Substitutions in an antibody Fv modelled against a KhpB protein

The target is the RNA-binding protein KhpB N-terminal domain-containing protein from unclassified Candidatus Omnitrophota.

Target sequence: MEDSKNNCPQSGKLTSVETEGKTPQEAIKKALSTLGVARREVEVKILSEEEKGLFGMEGARPAKVRVTLRKNKKA

Starting Fv, numbered sequentially along each chain: VH: EVQLQESGPSLVKPSQTLSLTCSVTGDSKTGQALNWIRKFPGNKLEYMGYIDQRGHTYYNPSLKSRISITRDTSKNQYYLQLNSVTTEDTATYYCAREDYILDKTYWGQGTTLTVSS VL: DVLMTQTPLSLPVSLGDQASISCRSSQSLIDDIGENQLEWYLQKPGQSPKLLIYKASNRASGVPDRFSGSGSGTDFTLKISRVEAEDLGVYYCFQTKTKLSTFGAGTKLELK

Here is the predicted structure of the unmutated complex.
């Protein structure tokens, strides 16, 4: 299809990704880079927020997010 | 460092089709999302649309019947086509890209298009 | 469409003055994680727009701390604590919450 050559949707590629980071914002940045889309193209769910090593545990617990591409993006 | 540069004609006649190219260099990944923006005489900015990594596009509804944004990922080039131009399409055209990791926005230098008989 | 209303459209100042520019949106710019998707740009003559502020209040890299952004939801303000000559130009607010991102009409900061 001629239009698929220049608008080559990556069918079967990631439409949702879960990422971790020091903060939810860092995790979101990683997800956007992985998906290759603008912030406005996704929905974000914070799965867990970061936790500092409050009880002397080694390393802080990372934040985790799920970032999902919004549907119905036909041009 | 990522650099963007627009190229294309500086003069187009009414009813013709404008075709512009945005060339991207210094990119660690090809095929990333890219936006087109224009500035009218009088300094009003208008967001025209974008193409994302998957090749999906979104267009400003005011332009939807006339605009096409495409790309060639092997050349890391992006293209703007605007059909049936009028003198009201006279503007400076920019391509731009957000970098969410670095919290930056990269803009080309802009290319000025005049639509005149 | 999200309408972005900037006031004033022209702001004459003397060097050293404080400047304040208002931007109001026709709908809330708070996203699904509670962040304001509002940016401020400065465009000097002959240059491309340059990002000053993102997410309403964060200064972009290299932006002097005399620039500050504030506000939330629909009402936003950019302040310049002491205007310098290199600050002159046109300031735009820009919302990135919706698919159709929209600019304010611009505020020209110019000498009296």
């Amino acid at each position: 299809m001629e239009d698929s050559k220049n608008n080559c949707p990556q069918s079967g590629k990631l439409t949702s990704v879960e990422t971790e980071g020091k903060t939810p914002q860092e995790a979101i940045k990683k997800a956007l880079s992985t998906l290759g889309v603008a912030r406005r193209e996704v929905e974000v769910k914070i799965l867990s927020e970061e936790e500092k090593g409050l009880f002397g545990m080694e390393g802080a617990r990372p934040a985790k997010v799920r970032v999902t591409l919004r549907k119905n993006k036909k041009a | 460092e990522v650099q963007l540069q627009e190229s294309g004609p500086s003069l187009v006649k009414p009813s013709q089709t404008l075709s512009l190219t945005c060339s991207v260099t210094g990119d660690s990944k090809t095929g990333q999302a890219l936006n087109w923006i224009r500035k009218f005489p009088g300094n009003k900015l208008e967001y025209m649309g974008y193409i994302d990594q998957r090749g999906h596009t979104y267009y400003n509804p005011s332009l939807k019947s006339r605009i096409s944004i495409t790309r060639d990922t092997s050349k890391n080039q992006y293209y703007l086509q605007l059909n049936s131009v009028t003198t009201e399409d006279t503007a400076t055209y920019y391509c731009a890209r957000e970098d969410y990791i670095l919290d930056k926005t990269y803009w080309g230098q802009g290319t000025t298009l005049t639509v005149s008989s | 469409d999200v309408l972005m209303t900037q006031t004033p459209l022209s702001l004459p100042v003397s060097l050293g003055d404080q400047a304040s520019i208002s931007c109001r949106s026709s709908q809330s710019l708070i996203d699904d994680i509670g962040e304001n998707q509002l940016e401020w740009y400065l465009q000097k003559p002959g240059q491309s727009p340059k990002l000053l502020i993102y997410k309403a209040s964060n200064r972009a890299s290299g932006v002097p701390d005399r620039f500050s952004g504030s506000g939330s939801g629909t009402d936003f303000t950019l302040k310049i604590s002491r205007v310098e000559a290199e600050d002159l130009g046109v300031y735009y607010c820009f919302q990135t919450k919706t698919k159709l991102s929209t600019f304010g009409a611009g505020t020209k900061l110019e000498l009296k």

All structures and binding effects described here are computed predictions, not measurements.

The first step is light I33M, which the calculations indicate disfavors complex formation. Light Ile33 lies in CDR-L1 against a hydrophobic patch of target Ile28, Val44 and Ile46. Methionine yields no reliable pose, so we can only infer that the branched, less flexible isoleucine fits better. The starting design remains the incumbent.

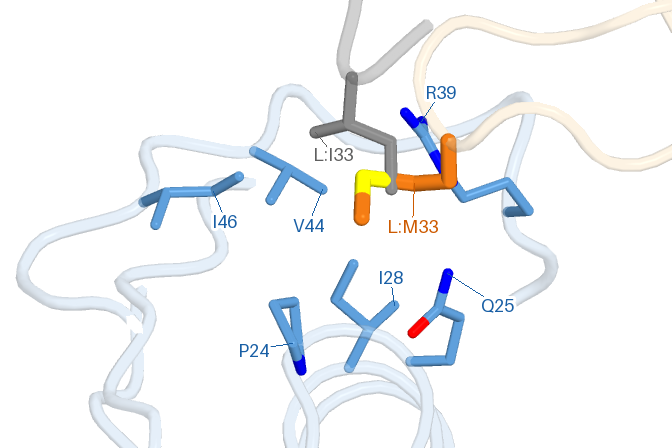
Light I33M near target Ile28, Val44 and Ile46, with the old side chain gray, the new one orange and target residues blue. The close-ups each come from a single predicted structure, whose polar contacts are dashed; the text counts only contacts that most of the models share.

With heavy T30G + light K99R, the Fv is predicted to bind better. Heavy position 30 has no stable contact either way. In CDR-L3, light Lys99 only grazes the target, whereas arginine forms a salt bridge with target Glu41 and hydrogen bonds to Asn72 and the Arg70 backbone. The guanidinium's reach is a plausible explanation, but neither substitution is isolated. Both enter the incumbent.

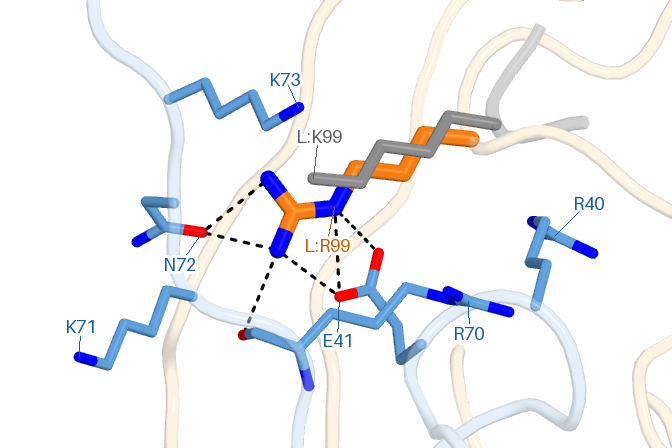
Light K99R near target Glu41, Arg70 and Asn72.

Following light T96V + T98Y, the target should be bound about as well as by the incumbent. Both CDR-L3 positions merely brush target Arg40, before and after, so the more hydrophobic side chains find little to bury. We leave them behind.

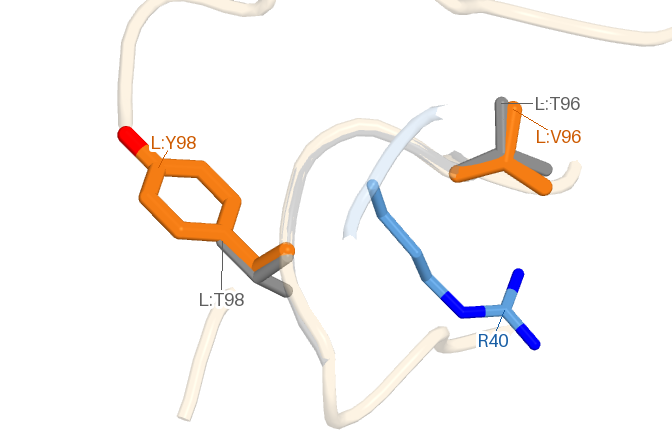
Light T96V + T98Y near target Arg40, with the old binder superposed on the new pose.

If heavy D103I is applied, predicted binding drops sharply. Heavy Asp103, in CDR-H3, makes a salt bridge with target Lys29. Isoleucine cannot pair with that charge, which probably explains why the variant has no convincing pose. The aspartate stays.

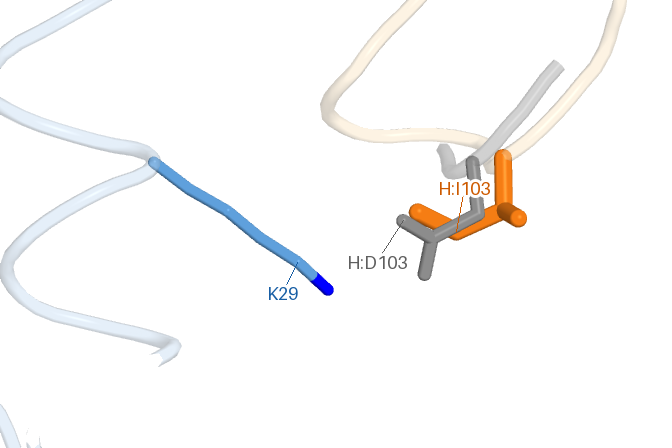
Heavy D103I beside target Lys29.

Once heavy R54Y + light K55R is introduced, the modelled interaction weakens. Heavy Arg54, in CDR-H2, rests on target Val37 and Leu69; tyrosine keeps Val37 and hydrogen bonds to the Leu35 backbone. Light Arg55 settles against target Gln25, which lysine hardly reached. However, heavy Gln53 loses its backbone hydrogen bond to target Gly36, and light Glu35 its bond to Gln25. Those losses may outweigh the gains, and the pair is dropped.

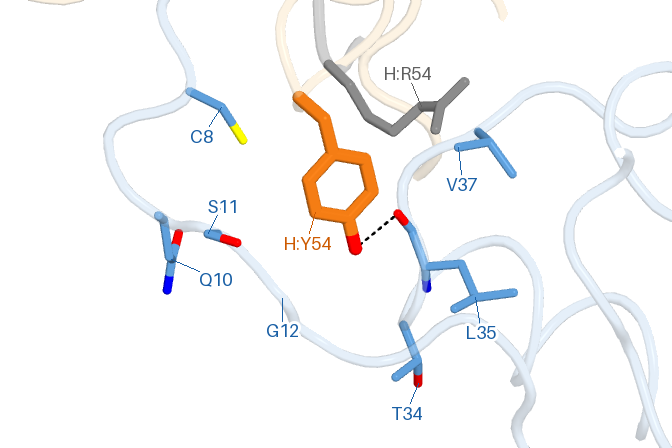
Heavy R54Y near target Leu35 and Val37.

What heavy D52Q + E98Y produces is much weaker predicted binding, without a dependable pose. Heavy Asp52 lies against target Val37, and heavy Glu98 forms a salt bridge with Arg40. Replacing that carboxylate with a bulky neutral ring is the obvious suspect, though glutamine may contribute. Neither is kept.

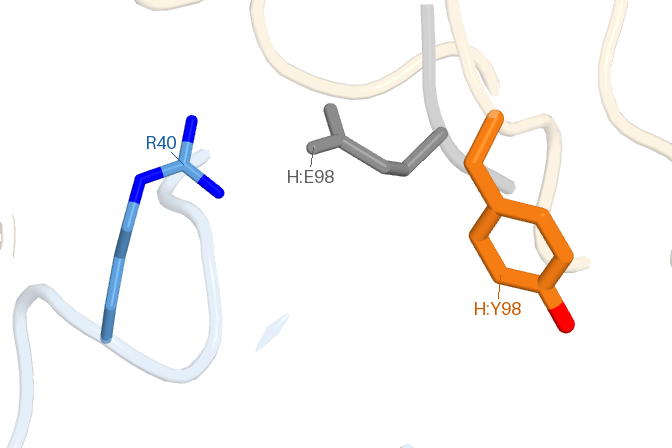
Heavy E98Y near target Arg40, with the variant superposed on the earlier pose.

The calculations find light Q37W roughly neutral toward complex formation. The CDR-L1 glutamine scarcely meets target Arg39, while tryptophan packs against it. An indole is a reasonable neighbor for arginine, but here the contact brings no clear gain, and the incumbent stands.

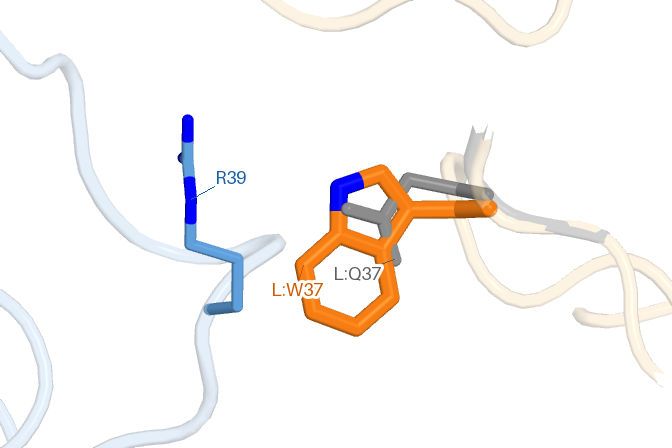
Light Q37W beside target Arg39, with the old binder superposed on the new pose.

If light D31E + E35Y is made, the Fv is expected to bind worse. Light Glu31 keeps the aspartate's salt bridge with target Arg39 but loses its packing. Light Tyr35 still lies against target Gln25, without the glutamate's hydrogen bond. Each partner is retained in a seemingly poorer arrangement, and we discard both substitutions.

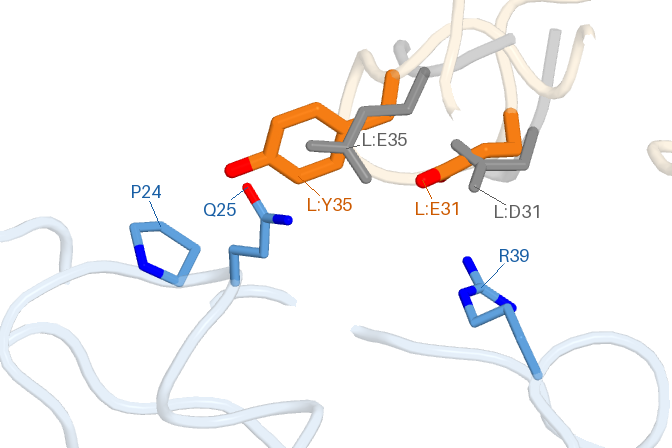
Light D31E + E35Y near target Arg39 and Gln25.

Following heavy D52N + light Q37W, the target is predicted to be bound better than by the incumbent. Heavy Asn52 keeps the Val37 contact and adds packing and a hydrogen bond to target Glu41, while light Arg99 gives up its salt bridge to that residue. Light Trp37 again meets Arg39. Since tryptophan alone was neutral, asparagine probably drives the gain, its amide donating a hydrogen bond that a charged aspartate cannot. Both are carried forward.

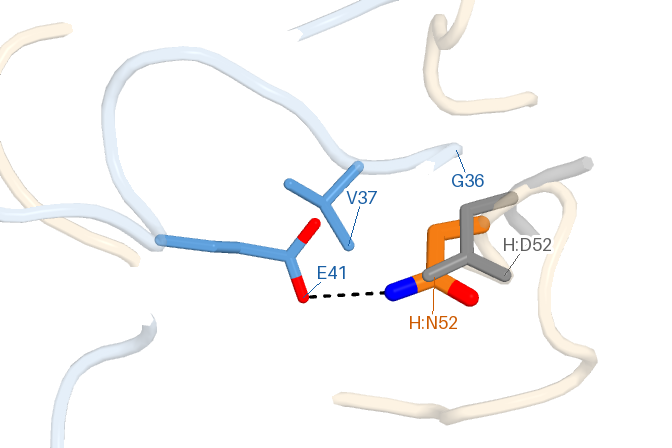
Heavy D52N near target Val37 and Glu41.

With heavy T57I + light D31Y applied, computed binding goes down. Heavy position 57 loses only a glancing contact with target Lys74. Light Tyr31 packs against target Arg39 and hydrogen bonds to Arg70 and the Val42 backbone, but the Arg39 salt bridge disappears, as does the contact of light Ile33 with target Ile28. The new bonds apparently do not compensate, and the incumbent is unchanged.

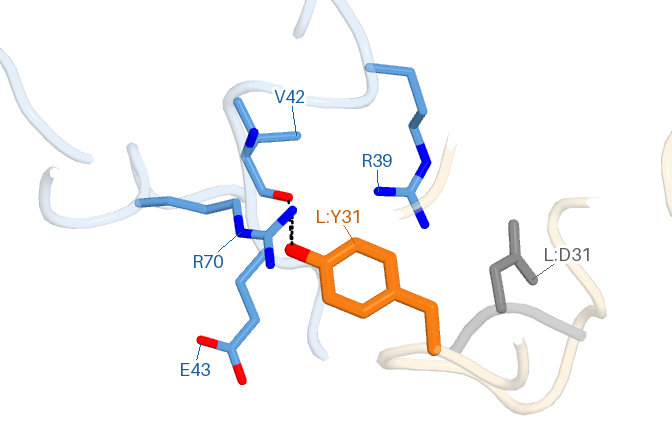
Light D31Y near target Arg39, Val42 and Arg70.

Once heavy N52S + light T98S is introduced, the predicted interaction weakens. Heavy Ser52 seems too short to preserve the asparagine's packing on target Val37 and hydrogen bond to Glu41, although heavy His56 picks up a bond to that glutamate. Light position 98 stays marginal to Arg40, making the heavy substitution the likelier cause. Neither is retained.

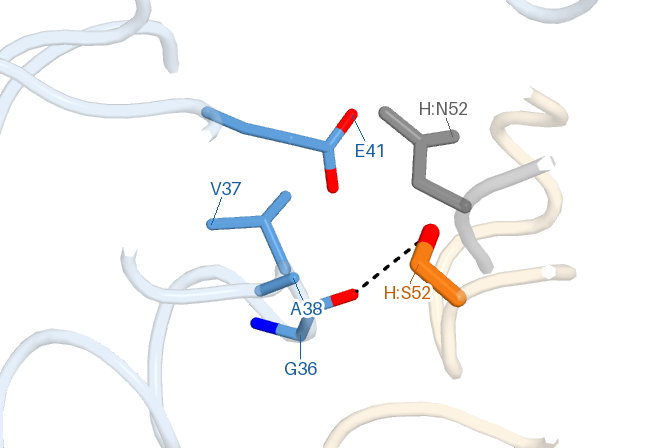
Heavy N52S near target Val37 and Glu41.

What light A60D produces is essentially unaltered predicted binding. This CDR-L2 position has no lasting target contact as either residue, so the added charge has no evident partner. Alanine stays.

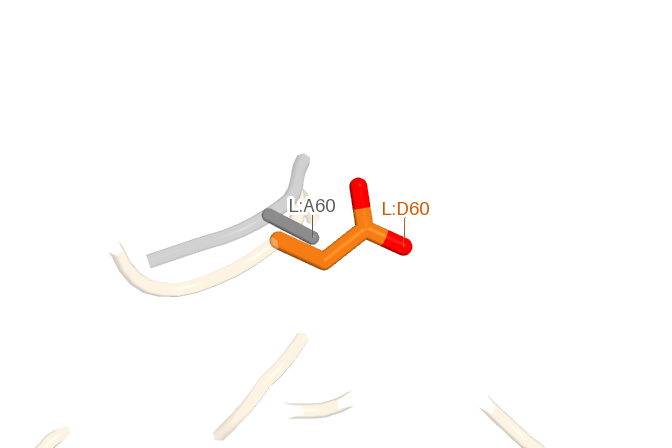
Light A60D, with no target residue close enough to draw.

The calculations indicate that heavy Y58K + light T98I strongly disfavors complex formation, leaving no trustworthy pose. Heavy Tyr58 makes no consistent contact, and light Thr98 only skims target Arg40, so the contacts do not explain the result. We keep the incumbent.

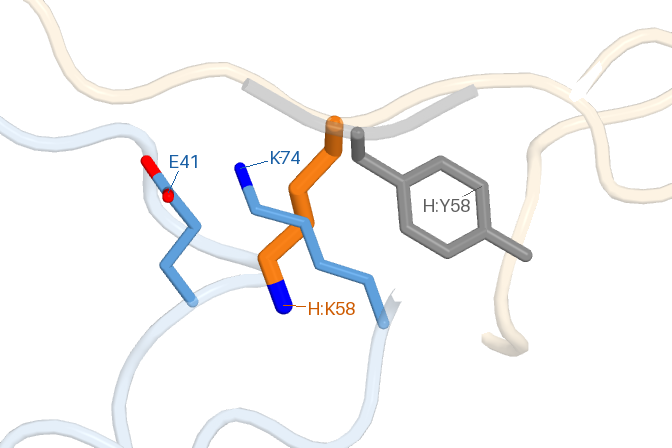
Heavy Y58K near target Glu41 and Lys74, with the variant superposed on the earlier pose.

If heavy Y50R + N52K is made, the Fv is predicted to bind far worse, and its placement becomes uncertain. Heavy Tyr50 and Asn52 both hydrogen bond to target Glu41, and they pack against Arg40 and Val37, respectively. Cations might seem suited to a glutamate, but these long side chains probably disrupt the fit and bring positive charge near Arg40. The pair is rejected.

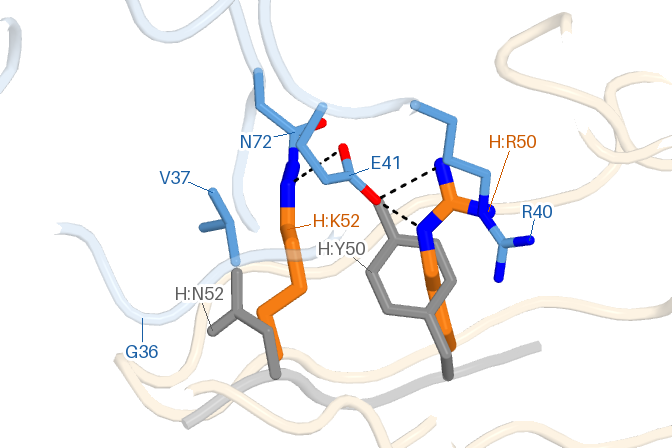
Heavy Y50R + N52K near target Val37, Arg40 and Glu41.

Following heavy G30T + light R99K, which restores two starting residues, the target should be bound about as well as by the incumbent. Heavy position 30 still makes no stable contact. Light Lys99 trades the arginine's hydrogen bond to the target Lys71 backbone for one to Asn72 and packs against Glu41. The earlier advantage thus appears to depend on context, perhaps because heavy Asn52 now engages Glu41. Glycine and arginine remain.

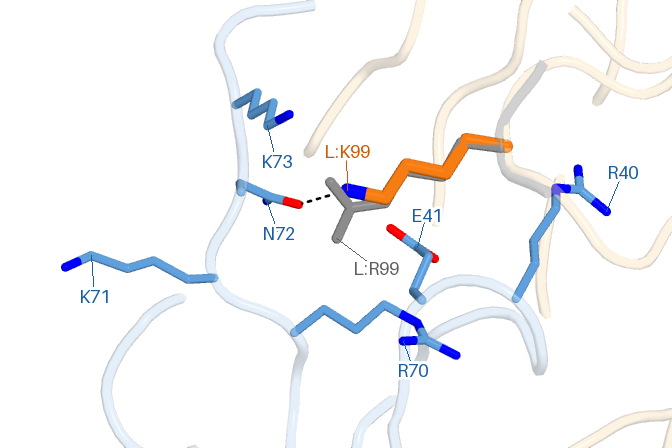
Light R99K near target Glu41, Lys71 and Asn72.

If light S101M is applied, modelled binding stays about flat. Methionine reaches from CDR-L3 to pack against target Arg40, which serine hardly touched, but heavy Tyr47 loses its hydrogen bond to the same arginine. Gain and loss may cancel, and serine is kept.

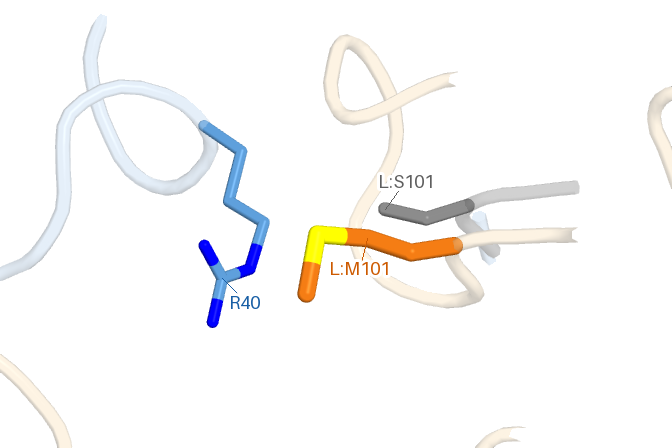
Light S101M beside target Arg40.

Once heavy G30A + G31N is introduced, the predicted interaction persists much as before. Neither CDR-H1 position holds a contact with the target in either form, which fits their tolerance of side chains. The incumbent keeps its glycines.

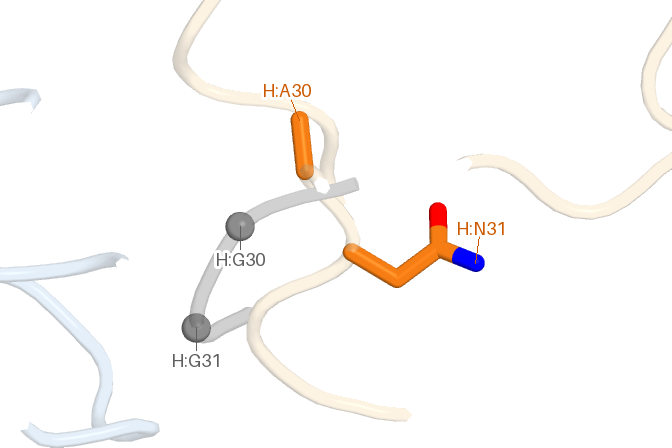
Heavy G30A + G31N, with the old binder superposed on the new pose and no target residue close enough to draw.

What heavy L34W produces is tighter predicted binding. Neither leucine nor tryptophan makes steady target contact from this CDR-H1 position, but CDR-H3 shifts its contacts. Heavy Tyr100 leaves target Lys29, packs against Ala38 and hydrogen bonds to the Arg39 backbone, while heavy Ile101 regains Ser33. The effect is presumably indirect, through packing within the Fv. Tryptophan joins the incumbent.

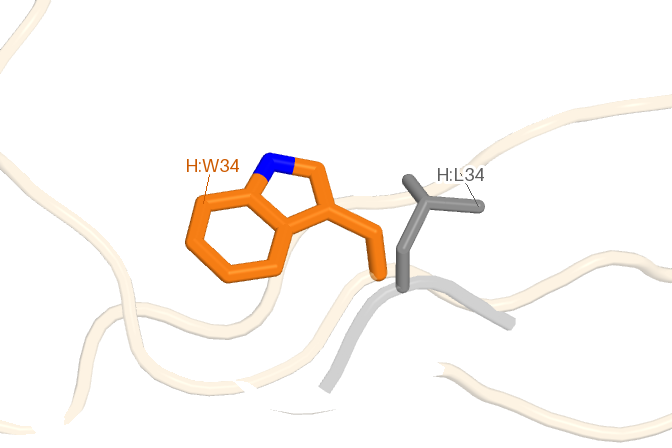
Heavy L34W, with no target residue close enough to draw.

The best design overall carries heavy T30G + L34W + D52N and light Q37W + K99R. It is predicted to bind far better than the starting Fv, with a confidently modelled interface.

Final sequence: VH: EVQLQESGPSLVKPSQTLSLTCSVTGDSKGGQAWNWIRKFPGNKLEYMGYINQRGHTYYNPSLKSRISITRDTSKNQYYLQLNSVTTEDTATYYCAREDYILDKTYWGQGTTLTVSS VL: DVLMTQTPLSLPVSLGDQASISCRSSQSLIDDIGENWLEWYLQKPGQSPKLLIYKASNRASGVPDRFSGSGSGTDFTLKISRVEAEDLGVYYCFQTKTRLSTFGAGTKLELK

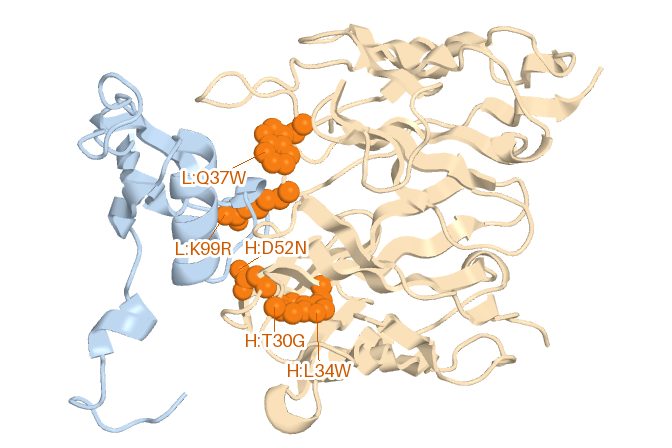
The final complex, with the target pale blue, the binder pale orange and side chains differing from the start as orange spheres.

The predictions favor a binder that meets the target's basic residues with carboxylates: heavy Asp103 for Lys29, heavy Glu98 for Arg40, and light Asp31 and Asp32 for Arg39. Heavy Asn35 and Tyr47 also hydrogen bond to Arg40. Target Glu41 appears best served by neutral donors, heavy Tyr50 and Asn52, and target Gln25 by an acceptor such as light Glu35.

Around this polar core, the models favor light Ile33 on the target's Ile28, Val44 and Ile46 patch, heavy Tyr100 and Ile101 against the Lys29 to Arg39 stretch, and heavy Gln53 and Arg54 along the backbone near Gly36. Tryptophan at heavy 34 seems to help indirectly, while light 99 accepts either lysine or arginine once heavy Asn52 and light Trp37 are present.

The calculations argue against removing the salt-bridging acids, placing long cations at heavy 50 and 52 together, or exchanging light Ile33 for methionine, although paired substitutions leave individual blame uncertain. Extra packing on target Arg39 or Arg40 alone brings no clear predicted gain.